Designing a minibinder against a LytTR family domain

The target was a LytTR family DNA-binding domain-containing protein from Polyangia. Its site lay on several strands and their neighbouring loops, where leucines and threonines sat among charged residues. The binder was a helical protein of 82 residues. Every structure and every conclusion about binding here came from computational prediction, not measurement.

Target sequence: MRLPVTTREGIILVDPQVLTHAVFDGALVTLHLDGRTLLTDQSLQDLEDRLSAAAFERVHRRALVNLEKIERLEPLETGGYNARMPGGDVVPISRQAARRLRRRLGLS

Starting binder: QIDFRRLREDFRRALAVLFRRAGRRNAAEFREDARELFRRFFRRLLRAGASEAEIRRRMREYQAEFLAALRRFGIEEAEEED

Here is the predicted structure of the unmutated complex.
């Protein structure tokens, strides 16, 4: 399944496997694709639905992360993590999301 | 050249319509109407050939106007992030 994304030049069909994370900034969602970005008017909820049983996790209300693309999880004193993504972005993962993440990744 | 002044005026008119209808909408319907308004203007900026930086700037301006309108109409959710 490919994710359609409307751009200035037309519709790009994005392979979910190259999508690393999606971040809402209050106005638009930015899709991060292995070193480049695309803007979209799709919501994180729309993306979550379209990318259903794939390796994506809603790690807080403004971020959706491809778990297979996390380079490193850095534990926080609060019980959550910082997820280091390709390209240098750091996405925080709340304590609640961290519990789901550990279960999904087989970490006890 | 992109006429950002005309687009902003069009956005303001569409925003006025959204709020005139708000009394006939539940919260979920209003949120969806607002999302569709933002989608429409995002697509207009794309069709007009706006750069990524221009789109980000204009959409943030539109969002600021939306939030200001929420406050003027006394909606308790005016302080929401979305």
């Amino acid at each position: 399944m490919r994710l359609p994304v409307t751009t200035r030049e037309g519709i790009i069909l994005v392979d979910p496997q190259v999508l690393t994370h999606a971040v809402f900034d209050g106005a638009l969602v930015t899709l991060h694709l292995d070193g480049r970005t695309l803007l979209t008017d799709q919501s994180l909820q729309d993306l979550e639905d379209r990318l259903s049983a794939a390796a994506f996790e809603r790690v807080h209300r403004r971020a959706l992360v491809n778990l297979e693309k996390i380079e490193r999880l850095e534990p926080l004193e609060t019980g959550g993590y910082n997820a280091r993504m390709p390209g240098g972005d750091v996405v925080p993962i709340s304590r609640q999301a961290a519990r789901r993440l550990r279960r999904r990744l087989g970490l006890s | 050249q992109i006429d950002f002044r005309r687009l902003r005026e069009d956005f303001r008119r569409a925003l006025a319509v959204l709020f005139r209808r708000a009394g006939r909408r539940n919260a979920a319907e209003f949120r969806e109407d607002a999302r569709e308004l933002f989608r429409r203007f995002f697509r207009r900026l794309l069709r007009a050939g706006a750069s990524e930086a221009e789109i980000r700037r204009r959409m943030r301006e539109y969002q600021a106007e939306f939030l200001a309108a929420l406050r003027r109409f006394g909606i308790e959710e005016a302080e929401e992030e979305d």

At the start, the binder faced the target with helices 2 and 3. Its F42, I55 and M59 lay against the target's L28 and L39, and its L46 against T6, T7 and R8. Around them, binder arginines paired with the target's D25, D41 and D46. Each variant was compared with the baseline, the best design up to that point.

We begin with R39K/R60Q, which increased predicted affinity and became the baseline. In helix 2, K39 still rested against the target's D41 but gave up the arginine's salt bridge to D46. In helix 3, Q60 exchanged a salt bridge with the target's D25 for a hydrogen bond. Losing charge pairs does not obviously explain a gain, and neither replacement was tested alone.

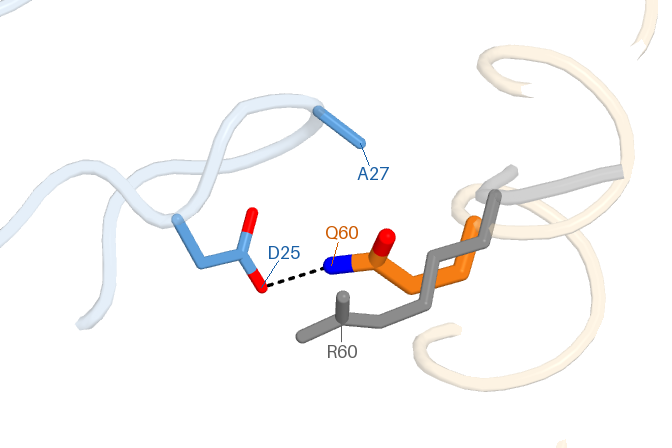
R60Q beside the target's D25 and A27, with the old side chain gray, the new one orange and target residues blue. Only one of the repeated predictions is pictured each time, with dashes for its possible hydrogen bonds; the description keeps to bonds found in a majority of the models.

R12E/Q63N was predicted to strengthen binding and was carried forward. Position 12, in helix 1, made no lasting target contact as either residue. In helix 3, the shorter N63 kept the hydrogen bond to the backbone of the target's G26 and stayed against A27, while the binder's Q60 gained a bond to the D25 backbone. A closer fit to this loop may have helped, as might the binder's lower positive charge.

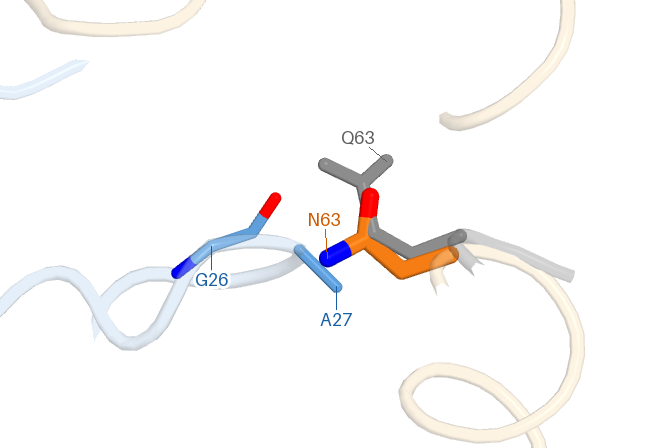
Q63N with the target's G26 and A27.

With R43P/S51F, the modelled interaction got much weaker. R43 had formed a salt bridge with the target's D41, and S51, in the loop between helices 2 and 3, had only grazed the target's R8. The variant could not be placed reliably on the target. Proline removes the charge and disrupts helical hydrogen bonding, so damage to helix 2 was a plausible cause.

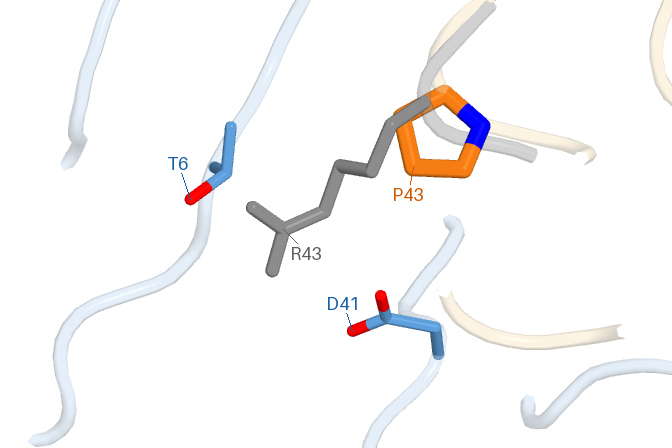
R43P, laid onto the baseline pose, with the target's T6 and D41.

R56N/Q60I sharply decreased predicted affinity, leaving no trustworthy binding arrangement. In the baseline, R56 reached the target's D25 and T30, and Q60 also hydrogen-bonded to D25. Asparagine is short and uncharged and isoleucine has no polar group, so helix 3 probably lost its hold on this polar patch.

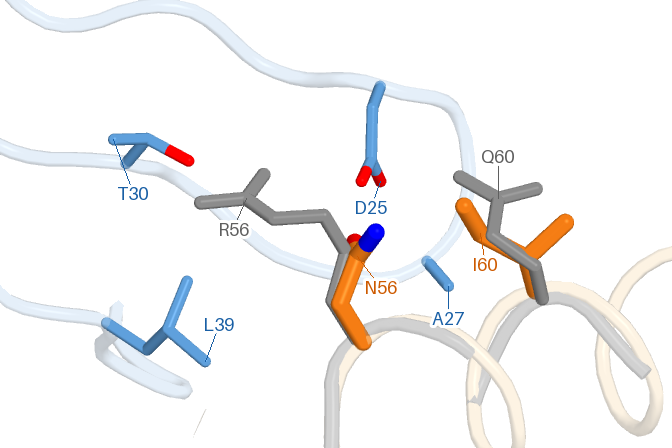
R56N/Q60I, laid onto the baseline pose, with the target's D25, A27, T30 and L39.

K39N/Q60S left predicted affinity about the same and was not kept. N39 added a hydrogen bond to the backbone of the target's D41, while S60 lost touch with D25. Elsewhere, the binder's F38 met the target's A27, and R56 picked up T37 and L39. Gains may have offset losses, which suggested that the Q60 bond was dispensable.

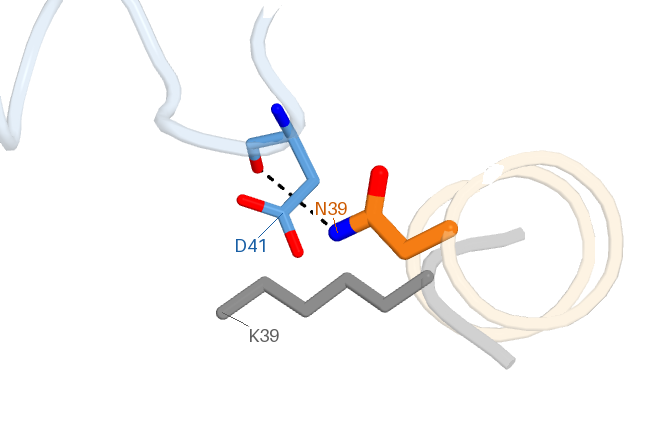
K39N beside the target's D41.

For R35H/R56E, the predicted effect was strongly negative, and the binder's position became uncertain. R35, in helix 2, had paired with the target's D46, and R56 with D25. Histidine is shorter and mostly neutral, and glutamate would bring a negative charge toward an aspartate, so both pairings were probably lost.

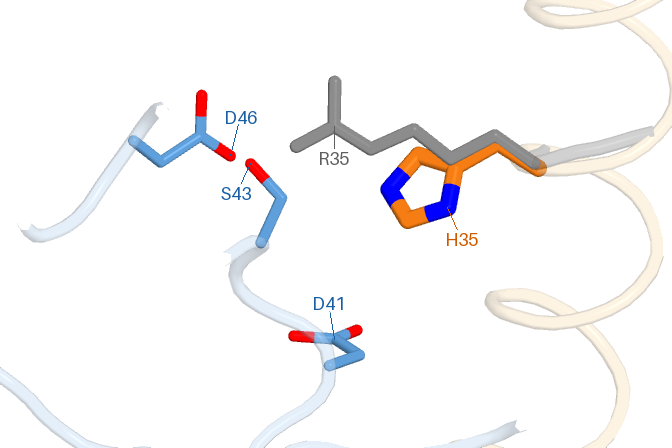
R35H, laid onto the baseline pose, with the target's D41, S43 and D46.

F42Q/I55L was far less likely to bind, by the model, and gave no dependable complex. F42 had covered the target's L28, L39, T40 and D41, with I55 alongside on L39. Leucine preserves the greasy character of isoleucine, whereas glutamine replaces a broad ring with a polar amide, making F42Q the likelier culprit.

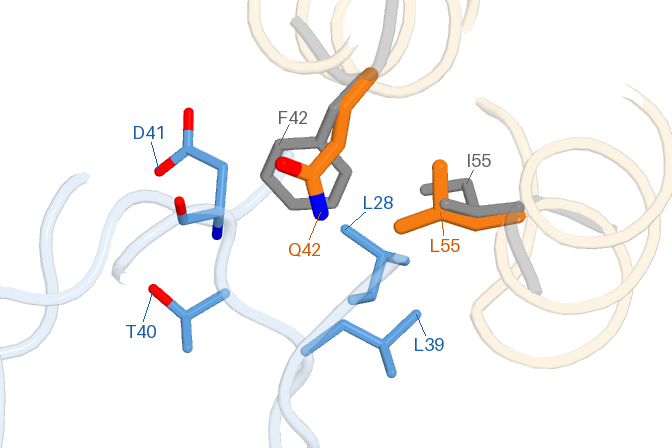
F42Q/I55L, laid onto the baseline pose, with the target's L28, L39, T40 and D41.

F42Q/E52Y was predicted to weaken binding greatly, again without a credible placement. E52, in helix 3, had hydrogen-bonded to the target's T37 and leaned on L39, where a tyrosine might fit poorly. Seeing F42Q in both this variant and the previous one strengthened the case for the phenylalanine, without isolating it.

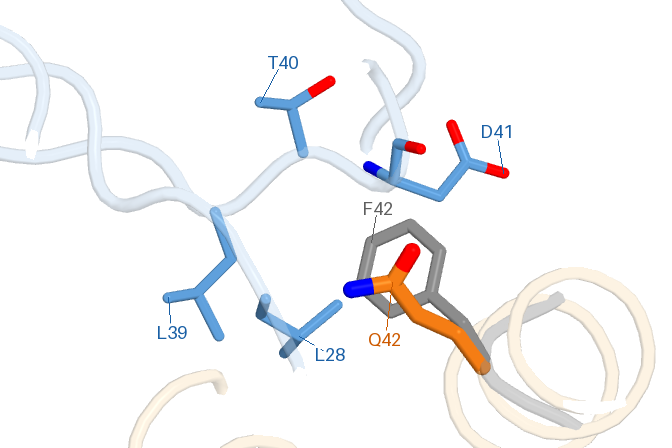
F42Q, laid onto the baseline pose, with the target's L28, L39, T40 and D41.

R35Y/E81Y decreased predicted affinity. Y35 lay against the target's S43 and hydrogen-bonded to its backbone and to D46, in place of the arginine's salt bridge. Position 81, in the binder's tail, only skimmed the target either way, and the binder's E52 lost its bond to T37. The new contacts apparently did not repay these losses.

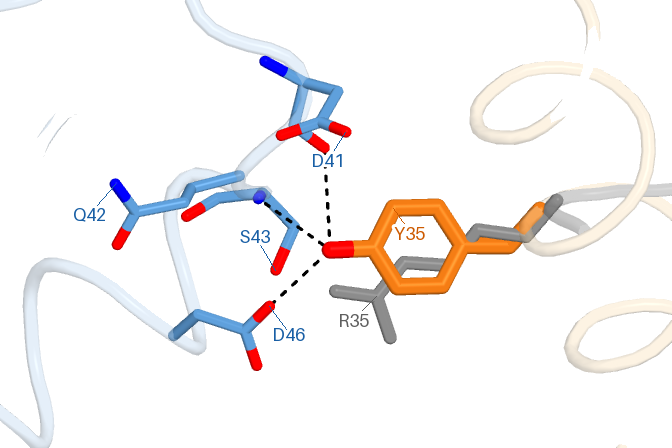
R35Y with the target's D41, Q42, S43 and D46.

The predicted effect of E80Y/D82K was neutral, and the baseline stayed. E80 had brushed the target's F24, while Y80 found no regular partner. At position 82, a faint contact with the target's R61 gave way to faint ones with S43 and Q45. These tail residues seemingly had little to lose.

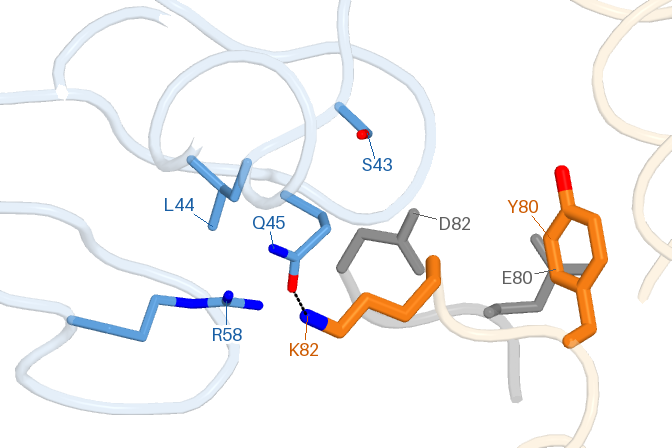
E80Y/D82K with the target's S43, L44, Q45 and R58.

With A34R/S51T, the modelled interaction got stronger, and this became the baseline. A34, in helix 2, had made no sustained contact, but the long arginine reached the backbone of the target's G26 and hydrogen-bonded to it. The binder's F38 also settled against A27. T51, like the serine, hardly met the target's R8, so the extra grip on the G26 loop was the more likely explanation.

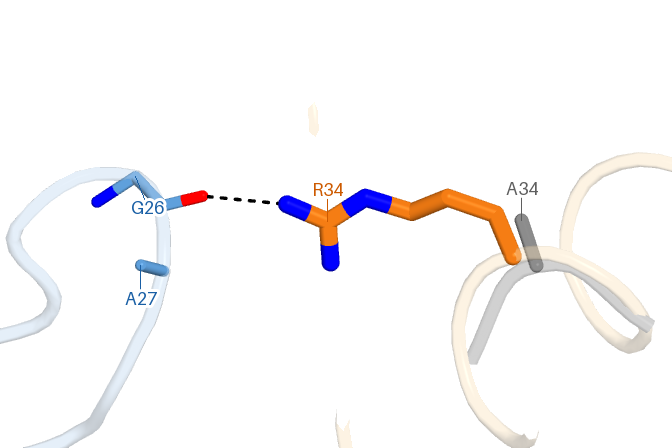
A34R with the target's G26 and A27.

R43K/E80D made little difference to predicted affinity and was set aside. K43 lost the salt bridge to the target's D41, but the binder's K39 took it over. In the tail, D80 paired with the target's R61 and R62, while D82 left S43. The charge pairs seemed to have been redistributed without net benefit.

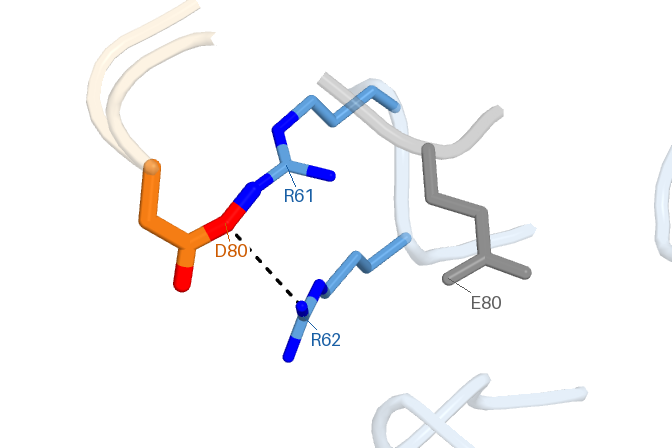
E80D with the target's R61 and R62, the baseline binder laid onto the new pose.

F42H/Q60N had a large negative predicted effect, and no convincing complex emerged. Histidine keeps a ring but is smaller and more polar than phenylalanine, presumably a poor cover for the target's L28 and L39. N60 might have fallen short of the target's D25, but serine had been tolerated there, which pointed toward position 42.

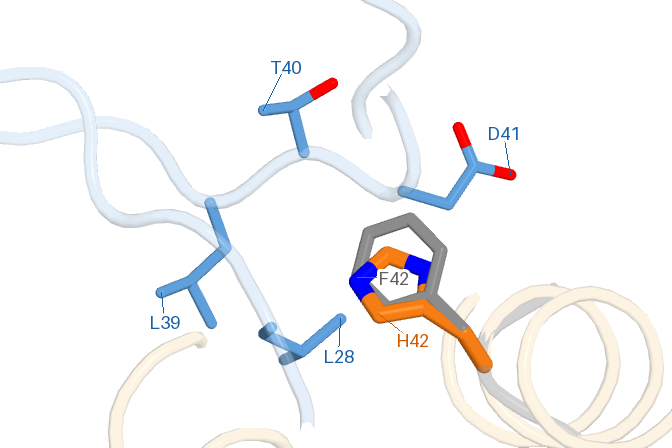
F42H, laid onto the baseline pose, with the target's L28, L39, T40 and D41.

Predicted affinity decreased steeply with E52R/I55P, and the model could not settle on a placement. Both original residues had rested on the target's L39, with E52 also bonding to T37. Proline probably distorted helix 3, and the charge reversal may have added to the harm.

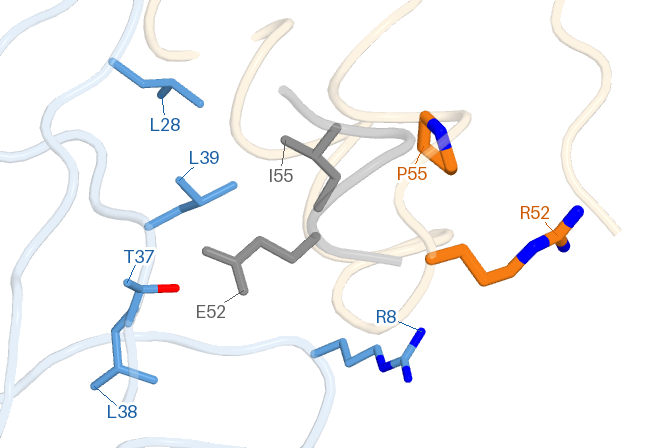
E52R/I55P, laid onto the baseline pose, with the target's R8, L28, T37, L38 and L39.

G49D/Q60V was predicted to weaken binding. D49 kept the loop's backbone hydrogen bond to the target's R8 and added a salt bridge to it. V60 could not hydrogen-bond to the target's D25, and the binder's D82 left S43. Valine is a poor helix former, and aspartate may have strained a turn suited to glycine, so either could have outweighed the new charge pair.

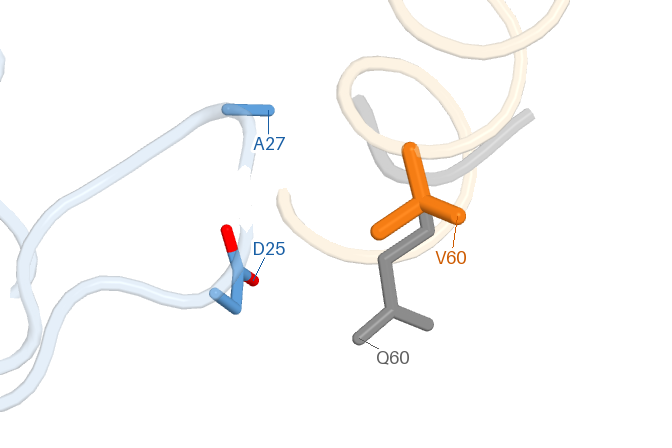
Q60V with the target's D25 and A27.

R34L/I55M made the design much less likely to bind, by the model, with no reliable bound arrangement. Leucine could not supply the hydrogen bond from R34 to the target's G26. Yet earlier baselines had managed with alanine there, so either leucine's bulk or methionine's different shape against the target's L39 may have mattered more.

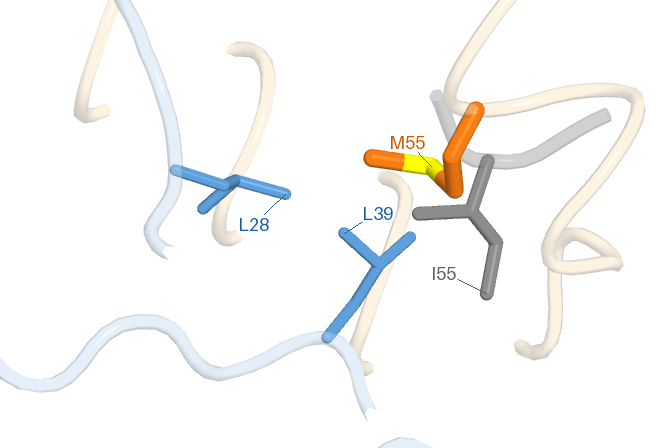
I55M with the target's L28 and L39.

For N63A/D82K, the modelled interaction got weaker. A63 still touched the target's A27 but lost the bond to G26, and the binder's F38 came away from A27. K82 gave up the contact with the target's S43. Since D82K had appeared earlier in a neutral variant, the loss of the amide at 63 was the likelier cause.

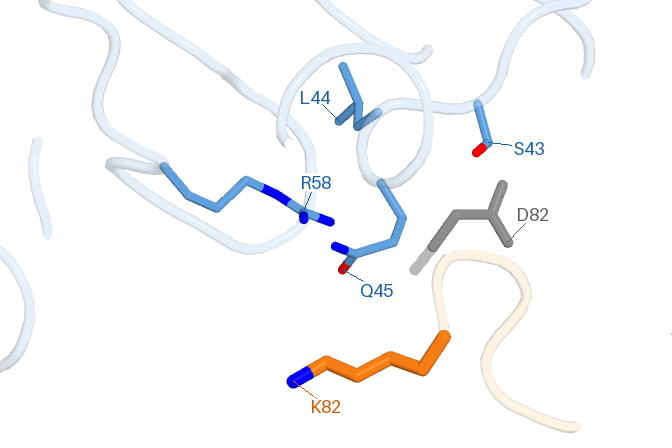
D82K with the target's S43, L44, Q45 and R58.

The best design overall was therefore R12E/A34R/R39K/S51T/R60Q/Q63N. Its predicted affinity was far higher than that of the start, and its interface was modelled with confidence.

Final binder: QIDFRRLREDFERALAVLFRRAGRRNAAEFREDRRELFKRFFRRLLRAGATEAEIRRRMQEYNAEFLAALRRFGIEEAEEED

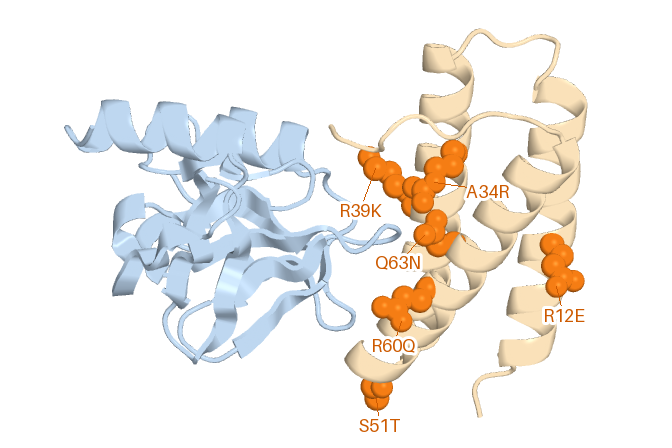
The final complex, with the target pale blue, the binder pale orange and side chains that differ from the start as orange spheres.

So what did this target want? Replacements came in pairs, so single positions remained inferences, but the predictions favored a hydrophobic centre: F42, I55 and M59 over the target's L28 and L39, flanked by F38 on A27 and L46 on T6 to R8. Around it, they favored hydrogen-bond donors for the target's D25 to G26 loop, with a long arginine at 34 and amides at 63 and, less strictly, 60. They also favored keeping R56 toward the target's T30 and D25, E52 by T37, R35 near D46, and a positive residue at 39 or 43 for D41.

The binder's acidic tail reached the target's R58 and R61, though an extra salt bridge was no guarantee of a predicted gain. The changes to avoid, by these predictions, were polar residues at 42, reshaping I55, shortening or reversing the charge of R56, removing the donor at 63, and putting proline into either contact helix.